# Reading a nanobody interface through its substitutions

The target is a bacterial C-type lysozyme inhibitor domain-containing protein: MKKFLVSSLAAFAAVAMLSGCHAHKSESANKAQITKSEAEVIKFTGVNDPKYVVRLSSTDKFNTAVLEDSKGHKINLKNAVTASGVRLANDDIGTEITFKRGEGILNLAKGGEDIFLRYDE

The starting nanobody is: QVQLVEYGGGSVQAGGYLRLSCVASGSSSSFYKMGWYRQAPGKERELVASINFFRDAEYADSVKGRFTISRDNAKNTVYLQMNSLKPEDTAVYYCAARPSRSSLPYYWGQGTQVTVSS

The two are predicted to dock like this:
């Protein structure tokens, strides 16, 4: 039985974003806007453990994102419904992060502990 | 052991102000929701105001525009600024904290008396 570590994320994300962005934007007023896709990164630190670091990166304005933490987790997330702020989730493993106004809450697994975070807006 | 301790209660003339604070201590340093409840003699305990970790606040209709809840997440402290106090605000005020979005129960402080004389 083969283990699936989804290491194909970077390849798929890069190709999809280049194709989608180019096709969607190039109608009339803006001549071939060649936009270098750069990651937006939010760095969080643990409220209860300042050595705990989370980096949340996205190249599509947080429609999707990659979460990496200082304990070796790397998790793909998608934008998800929320009443307030921004919520990103991975429904397969139950990871979710919600953030607003310099505060964040991370759950690494369904039913897991709330990990309180802060970031600079 | 989570402990909530209220400060800032006391007596004041109608139209005056008080500021309550509640400091949470114990093994957990942050809480998803903190709030203030009050109980007057012969009445049921009622919500006054609550605030979540993202600082979204909710207020009882009877205190909207007069009371302001805030929190300092670094200090595990919640505040209640009470302006334009009325005699009907007289009660024991209790701090409450809920540790996570998915967990129950609330933790409670021992309460602090607020007395507003006309």
């Amino acid at each position: 039985m083969k283990k699936f570590l989804v290491s194909s994320l970077a390849a798929f994300a890069a190709v999809a974003m280049l194709s989608g962005c180019h096709a969607h934007k190039s109608e009339s007023a803006n001549k071939a806007q060649i936009t270098k896709s750069e990651a937006e990164v939010i760095k969080f630190t643990g409220v209860n453990d300042p050595k705990y670091v989370v980096r949340l990166s996205s190249t599509d304005k947080f429609n999707t994102a990659v979460l990496e933490d200082s304990k070796g987790h790397k998790i793909n997330l998608k934008n998800a419904v929320t009443a307030s702020g921004v919520r990103l989730a991975n429904d397969d493993i139950g990871t979710e992060i919600t953030f607003k106004r310099g505060e964040g809450i991370l759950n690494l697994a369904k039913g897991g502990e709330d990990i309180f975070l802060r970031y600079d807006e | 052991q989570v402990q909530l301790v209220e400060y800032g209660g006391g007596s004041v003339q109608a139209g005056g102000y008080l500021r309550l604070s509640c400091v949470a201590s114990g093994s957990s340093s942050s809480f998803y929701k903190m709030g203030w409840y009050r109980q007057a003699p012969g009445k049921e305990r009622e919500l006054v105001a609550s605030i979540n970790f993202f600082r979204d606040a909710e207020y009882a209709d009877s205190v909207k525009g007069r009371f302001t809840i805030s929190r300092d997440n670094a200090k595990n402290t919640v505040y209640l600024q009470m302006n334009s106090l009325k005699p009907e605000d007289t009660a024991v005020y209790y701090c409450a904290a809920r540790p996570s979005r998915s967990s129950l129960p609330y933790y409670w402080g021992q309460g602090t008396q607020v007395t507003v004389s006309s």

The site lies on the target's strands, where hydrophobic Ile105 and Phe116 sit among charged residues such as Glu96, Lys100 and Glu103. Neighbouring target loops contribute Asn48, Ser84, Arg101 and Asp114. Numbering is sequential along each chain, with no antibody scheme applied.

All structures here are models, and the effects on binding are estimates that no experiment has tested. Each design is built on and compared with the reference, the best design so far.

## Ser29→Leu and Phe53→Tyr

Can two contact residues grow? The binder's Ser29, in CDR1, hydrogen-bonds to target Asn48, while Phe53, in CDR2, rests against target Glu103, Ile105 and Phe116.

Prediction: The design ranks far worse, with no reliable pose. Leucine cannot form serine's side-chain hydrogen bond, and tyrosine brings a hydroxyl to a partly hydrophobic patch. Either could be responsible.

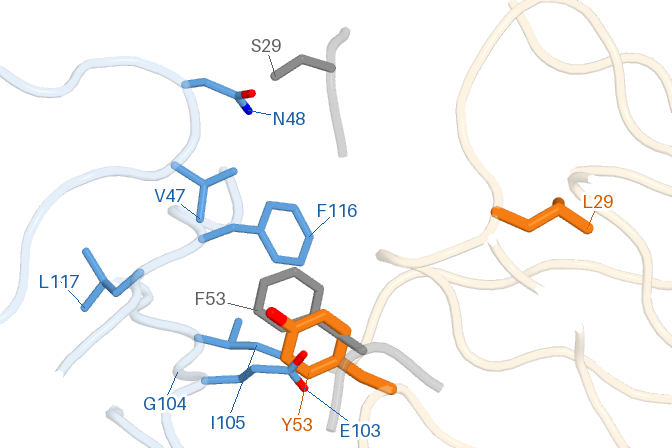
Ser29→Leu and Phe53→Tyr near target Asn48, Glu103, Ile105 and Phe116, with old side chains gray, new ones orange and target residues blue. In every panel, a dashed line is a polar contact in that particular model; the text follows the consensus of the predictions, so the two can differ.

## Tyr106→Leu

What does a leucine do at binder position 106? The existing CDR3 tyrosine has no persistent contact with the target.

Prediction: The substitution is predicted to be neutral. Leucine makes no lasting contact either, which probably explains the indifference. The reference is unchanged.

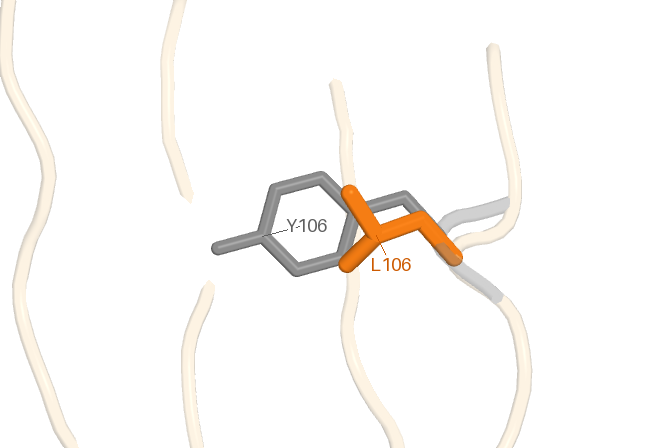
Tyr106→Leu, with no target residue near enough to draw.

## Phe53→Val and Ser100→Gln

What if one side chain shrinks while another lengthens? The binder's Phe53 lies against target Glu103, Ile105 and Phe116, and its Ser100, in CDR3, only grazes target Asp114.

Prediction: This design ranks better and becomes the reference. Val53 keeps only the Ile105 contact, while Gln100 lies against Asp114 and hydrogen-bonds to its backbone. The binder's Arg101 gains a salt bridge to Asp114, and its Asp56 loses one to the target's Arg101. Glutamine's longer reach may help, but the two substitutions cannot be credited separately.

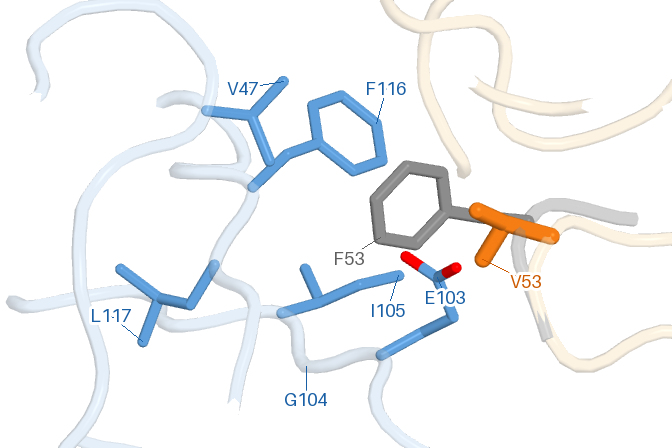
Phe53→Val beside target Glu103, Ile105 and Phe116.

## Ser102→Arg

How does another positive charge in CDR3 fare? The binder's Ser102 makes no consistent contact with the target.

Prediction: The modelled interaction gets stronger, and Arg102 is carried forward. It lightly touches target Glu96 and Asp114, and binder Val53 now meets target Glu103. Attraction to the two nearby carboxylates is a plausible reason.

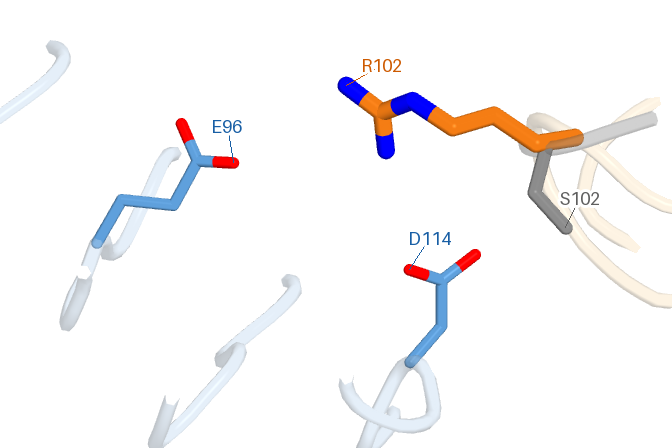
Ser102→Arg near target Glu96 and Asp114.

## Arg101→Phe

Can an aromatic ring stand in for the binder's Arg101? This CDR3 residue forms salt bridges with target Glu96 and Asp114, hydrogen-bonds to Asn107 and leans on Ile105. Its backbone also bonds to Asp114.

Prediction: The design is a far poorer predicted binder. Phenylalanine keeps only the Ile105 contact and the backbone bond. The pose shifts, bringing binder Arg102 near the like-charged target Arg87, and binder Ser29 and Val53 lose contacts. A bulky nonpolar ring probably suits this acidic patch badly.

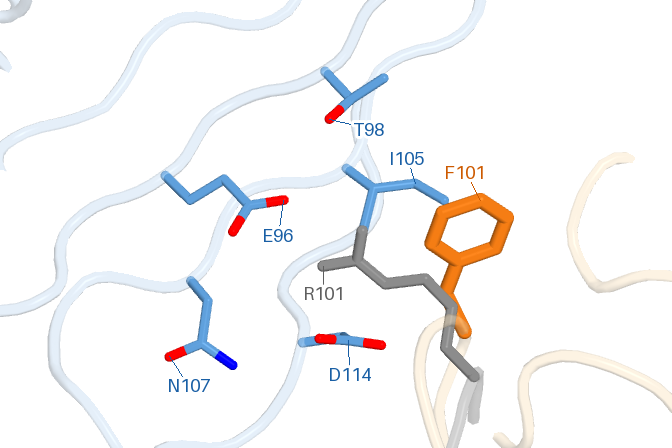
Arg101→Phe among target Glu96, Ile105, Asn107 and Asp114.

## Asp56→Gly

What happens without a side chain at binder position 56? Asp56, in CDR2, hydrogen-bonds to target Ser84 and pairs with the positive charge of target Lys100.

Prediction: The substitution is predicted to be strongly deleterious. Both contacts vanish and the nanobody moves: its Ser29 trades target Asn48 for Glu113, and its Tyr32 leaves target Ile105. The carboxylate seems to help hold the binder in register, though glycine may also loosen the loop.

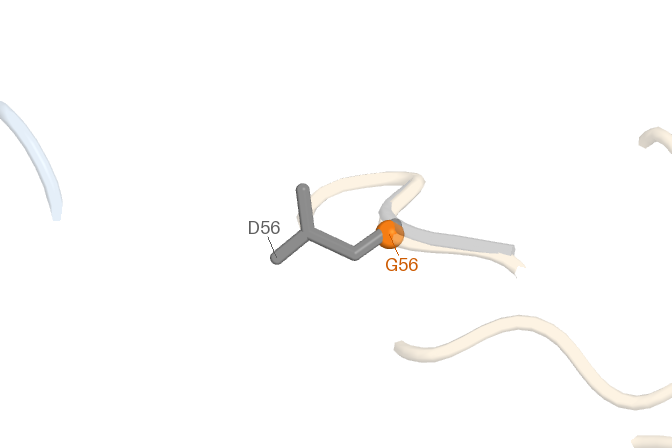
Asp56→Gly, with the old binder laid onto the new pose and no target residue close enough to draw.

## Tyr32→Phe

Does the hydroxyl of the binder's Tyr32 matter? This CDR1 residue sits against target Ile105.

Prediction: The design ranks far worse. Phe32 touches both Ile105 and Phe116 of the target, but binder Ser29 loses its bond to target Asn48, and Val53 parts from target Glu103. The hydroxyl had no evident target partner, so the contacts leave the size of the drop unexplained.

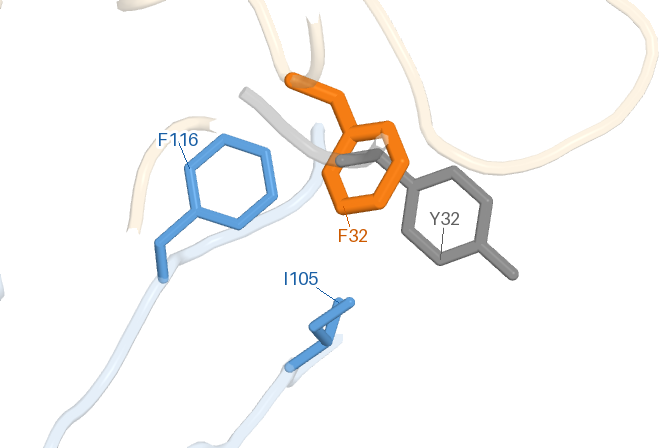
Tyr32→Phe next to target Ile105 and Phe116.

## Arg101→Lys

Are two positive side chains interchangeable? The binder's Arg101 reaches target Glu96, Ile105, Asn107 and Asp114.

Prediction: The lysine design is inferior by the score. It retains the Glu96 salt bridge and the backbone bond to Asp114, but loses the second salt bridge and the Ile105 and Asn107 contacts. A single amine at the end of a long chain may fit here less well than arginine's broad guanidinium group, despite the same charge.

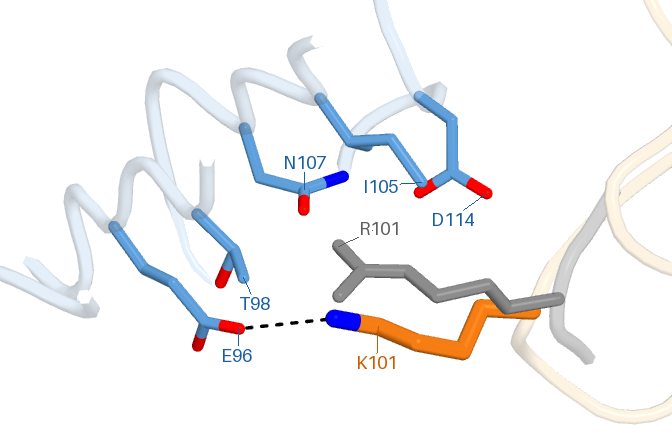
Arg101→Lys facing target Glu96, Ile105, Asn107 and Asp114.

## Phe54→Leu and Arg101→Val

Can smaller hydrophobic residues fill two busy positions? The binder's Phe54, in CDR2, lies across target Thr98, Phe99, Lys100, Glu103, Gly104 and Ile105. Its Arg101 engages the acidic patch at target Glu96 and Asp114.

Prediction: The design is far inferior by the score, and no dependable pose emerges. Leucine lacks the ring's flat face, and valine offers no polar group to the acids. Either or both could matter.

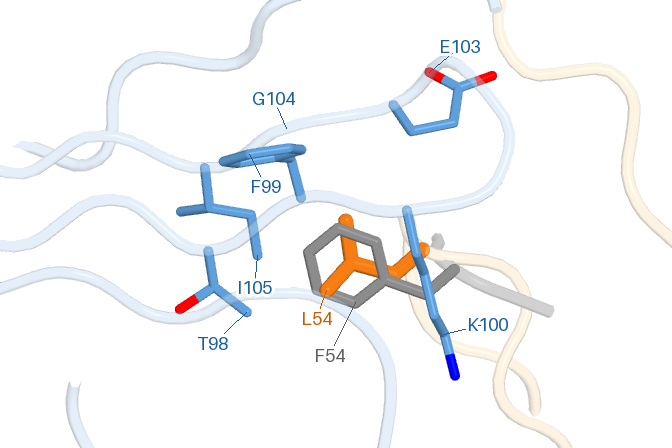
Phe54→Leu over target Thr98, Phe99, Lys100, Glu103, Gly104 and Ile105.

## Tyr32→Phe and Asp56→Asn

How do two conservative substitutions combine? The binder's Tyr32 contacts target Ile105, while its Asp56 holds target Ser84 and Lys100.

Prediction: The modelled interaction gets weaker, though by less than with Tyr32→Phe alone. Phe32 again adds target Phe116, and uncharged Asn56 switches to a hydrogen bond with target Glu103. The pose shifts, binder Ser29 and Ser30 lose their contacts, and binder Arg55 approaches the like-charged target Arg118. Losing the Lys100 salt bridge may permit the move, but the contacts do not explain the milder penalty.

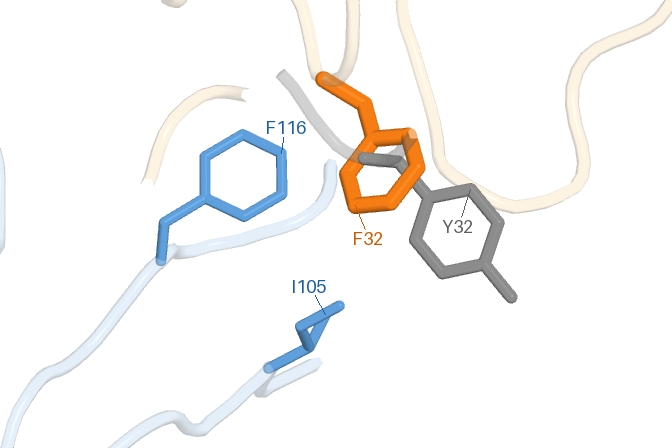
Tyr32→Phe, one of the two substitutions, beside target Ile105 and Phe116.

## Phe54→Gln

Does a polar side chain suit binder position 54? Phe54 covers the target's strand surface from Thr98 to Lys100 and from Glu103 to Ile105.

Prediction: This is a much poorer predicted binder, with no trustworthy placement on the target. Since only one residue changes, the result points to Phe54 itself. A flexible amide probably cannot cover these strands as a rigid ring does.

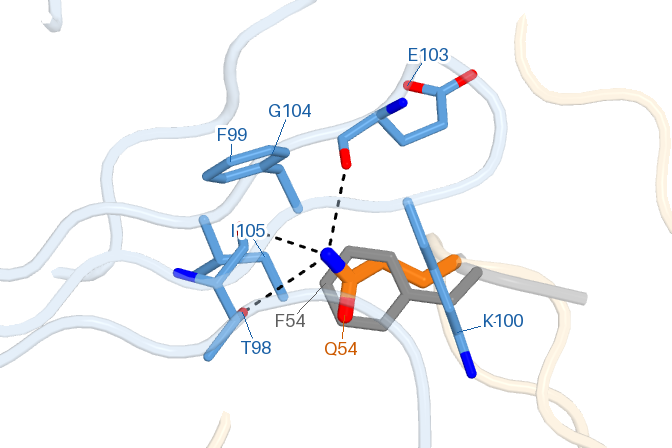
Phe54→Gln above target Thr98, Phe99, Lys100, Glu103, Gly104 and Ile105.

## Val53→Tyr and Pro99→Phe

What do two additional rings do? The binder's Val53 contacts target Glu103, Ile105 and Phe116, and its Pro99, in CDR3, just brushes that same Phe116.

Prediction: The pair is predicted to be highly deleterious, and the complex has no convincing pose. The rings may crowd the area around Phe116, or removing proline may reshape CDR3. Both designs containing Tyr53 fare badly, but neither tests it alone.

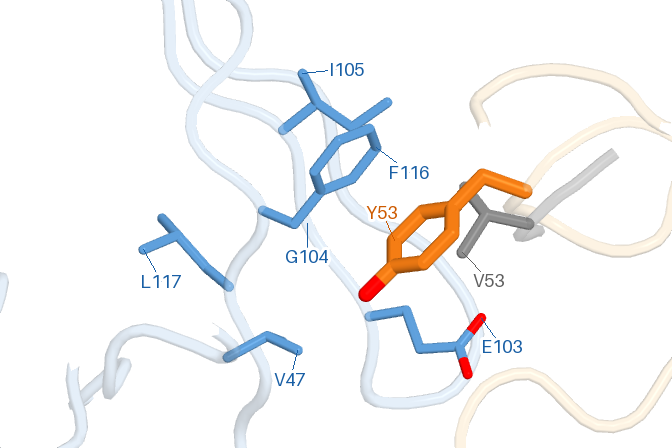
Val53→Tyr near target Glu103, Ile105 and Phe116.

## Ser30→Arg and Phe31→Tyr

How does CDR1 respond to larger, more polar residues? The binder's Ser30 rests on target Phe116, which its Phe31 only skims.

Prediction: The design ranks much worse and finds no reliable position. Arginine might be too large here or be repelled by nearby target Arg118, but the added tyrosine hydroxyl could also contribute.

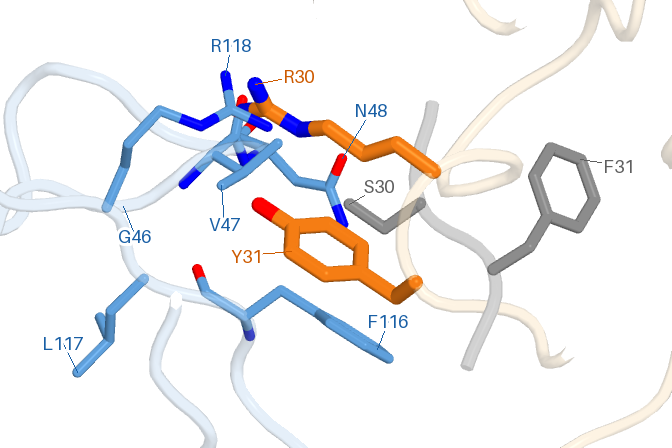
Ser30→Arg and Phe31→Tyr laid onto the earlier design's pose, near target Asn48, Phe116 and Arg118.

## Ser29→Phe and Val53→Phe

What follows when both positions carry phenylalanine? The binder's Ser29 bonds to target Asn48, and its Val53 touches target Glu103, Ile105 and Phe116.

Prediction: The modelled interaction gets far weaker, leaving no credible pose. The starting design accommodated Phe53, so suspicion falls more on Phe29, which swaps a small hydrogen-bonding group for a large ring. That remains an inference, since the background differs.

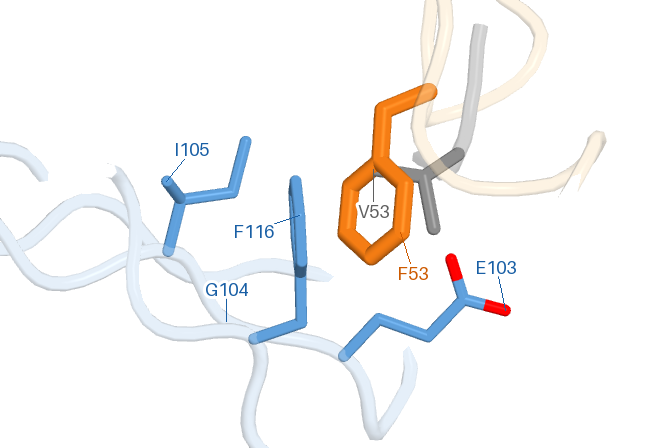
Val53→Phe against target Glu103, Ile105 and Phe116.

## Ser28→Ala

Does removing a hydroxyl outside the interface have an effect? The binder's Ser28, in CDR1, has no lasting target contact.

Prediction: The design is superior by the score and becomes the reference. Ala28 makes no regular contact either, and binder Val53 loses its touch on target Glu103. The contacts do not explain the gain, though alanine might influence the loop's shape.

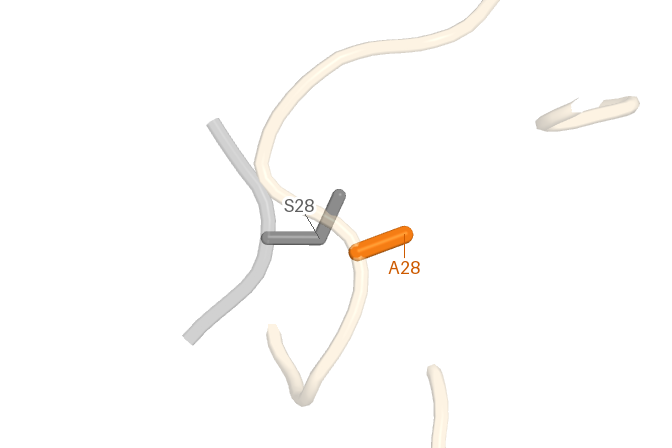
Ser28→Ala, with no target residue within drawing distance.

## Tyr106→Leu alongside Ala28

What does this substitution do in the updated reference? The binder's Tyr106 still has no stable contact with the target.

Prediction: The design ranks about the same and is not carried forward. Leu106 also makes no persistent contact, consistent with a position that contributes little to the interface.

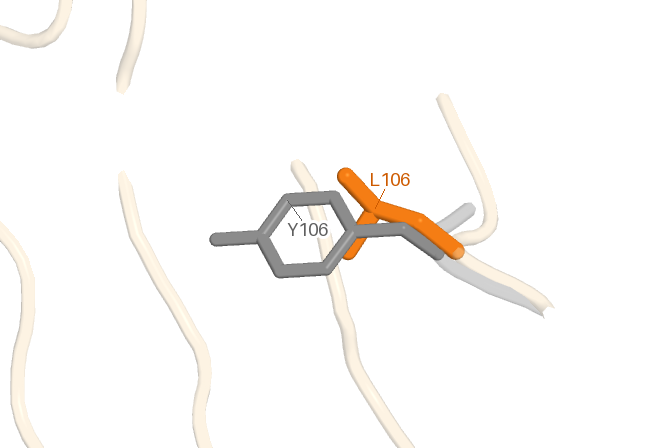
Tyr106→Leu in the Ala28 background, with no target residue close enough to show.

## Arg101→Ser and Tyr106→Leu

How does a small polar residue fare at binder position 101? Arg101 contacts target Glu96, Ile105, Asn107 and Asp114, while binder Tyr106 has no steady partner.

Prediction: The pair is predicted to be neutral, so the reference stays. Ser101 keeps the backbone bond to Asp114 and adds a side-chain hydrogen bond to it, while Leu106 remains unengaged. Binder Gln100 now meets target Glu113, Arg102 meets target Asn107, and Asp56 regains its salt bridge to the target's Arg101. These gains may offset the lost contacts, suggesting that arginine is replaceable when a small polar residue lets its neighbours adjust.

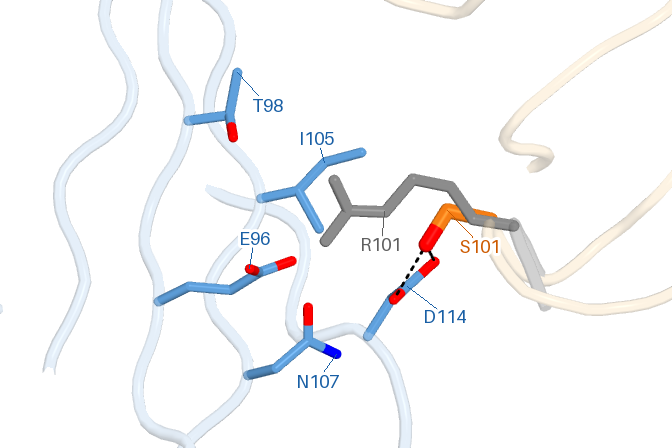
Arg101→Ser near target Glu96, Ile105, Asn107 and Asp114.

## Ser29→Gln

Can a longer polar side chain do the job of the binder's Ser29? The serine hydrogen-bonds to target Asn48.

Prediction: The substitution is predicted to be deleterious. Gln29 only grazes Asn48. Binder Val53 and Asn73 settle against target Glu103, but Val53 loses target Phe116. Together with the paired leucine and phenylalanine designs, this suggests that position 29 needs to be short as well as polar.

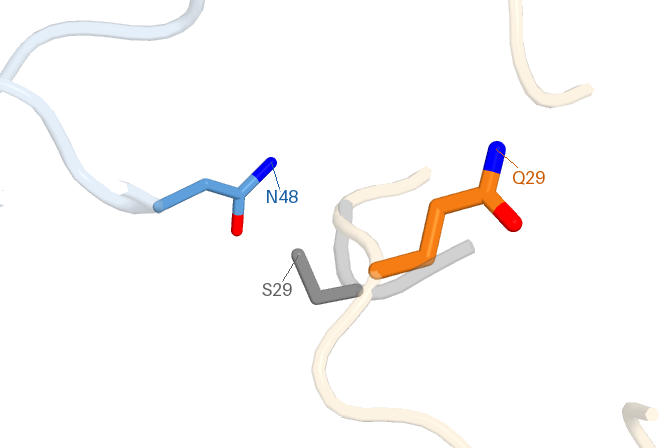
Ser29→Gln beside target Asn48.

## Phe54→Trp

How does a larger aromatic fit at binder position 54? Phe54 spans target Thr98 to Lys100 and Glu103 to Ile105, and its backbone hydrogen-bonds to the target's Arg101.

Prediction: The design ranks worse. Trp54 gains a hydrogen bond to the backbone of Glu103, but loses Phe99, Gly104 and the bond to target Arg101. Unlike glutamine, it still yields a defined pose, so an aromatic face seems useful, with phenylalanine the closer fit.

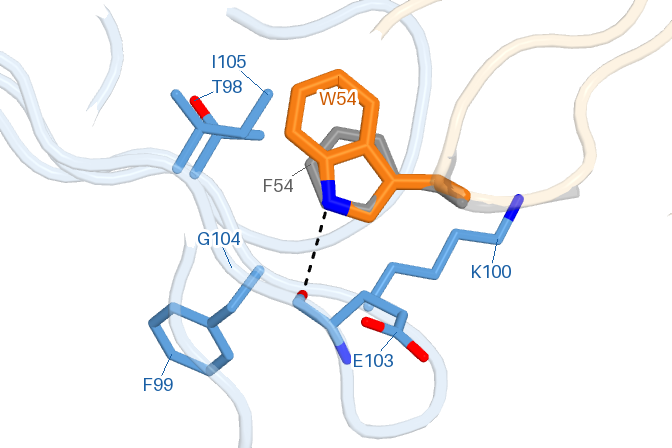
Phe54→Trp over target Thr98, Phe99, Lys100, Glu103, Gly104 and Ile105.

## The resulting design

The best design overall carries Ser28→Ala, Phe53→Val, Ser100→Gln and Ser102→Arg: QVQLVEYGGGSVQAGGYLRLSCVASGSASSFYKMGWYRQAPGKERELVASINVFRDAEYADSVKGRFTISRDNAKNTVYLQMNSLKPEDTAVYYCAARPQRRSLPYYWGQGTQVTVSS

It ranks far better than the start, and its predicted interface is moderately confident. In this model, binder Arg102 forms a salt bridge with target Glu96.

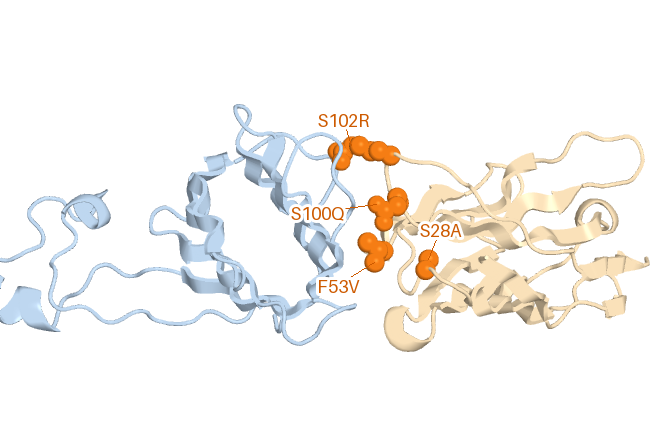
The final complex, with the target pale blue, the binder pale orange and side chains that differ from the start as orange spheres.

## What this target wants from a binder

The predictions favor phenylalanine at binder position 54, lying across the target's strands, and aspartate at 56, meeting target Ser84 and Lys100. Around target Ile105 and Phe116, they favor keeping binder Tyr32, with Val53 nearby. A short, polar Ser29 suits target Asn48.

At the target's acidic Glu96 and Asp114, the models prefer polar and positive CDR3 residues: Gln100, Arg101 and Arg102. Gln100 and Val53 were only tested together, and serine at 101, paired with Leu106, ranks about level with arginine. Ala28 is favored for reasons the contacts do not reveal.

The same predictions argue against enlarging binder position 29, removing the Tyr32 hydroxyl or the Asp56 charge, replacing Phe54, and putting phenylalanine or lysine at 101. Even conservative substitutions can weaken the modelled interaction, so shape and reach appear to matter as much as chemical class.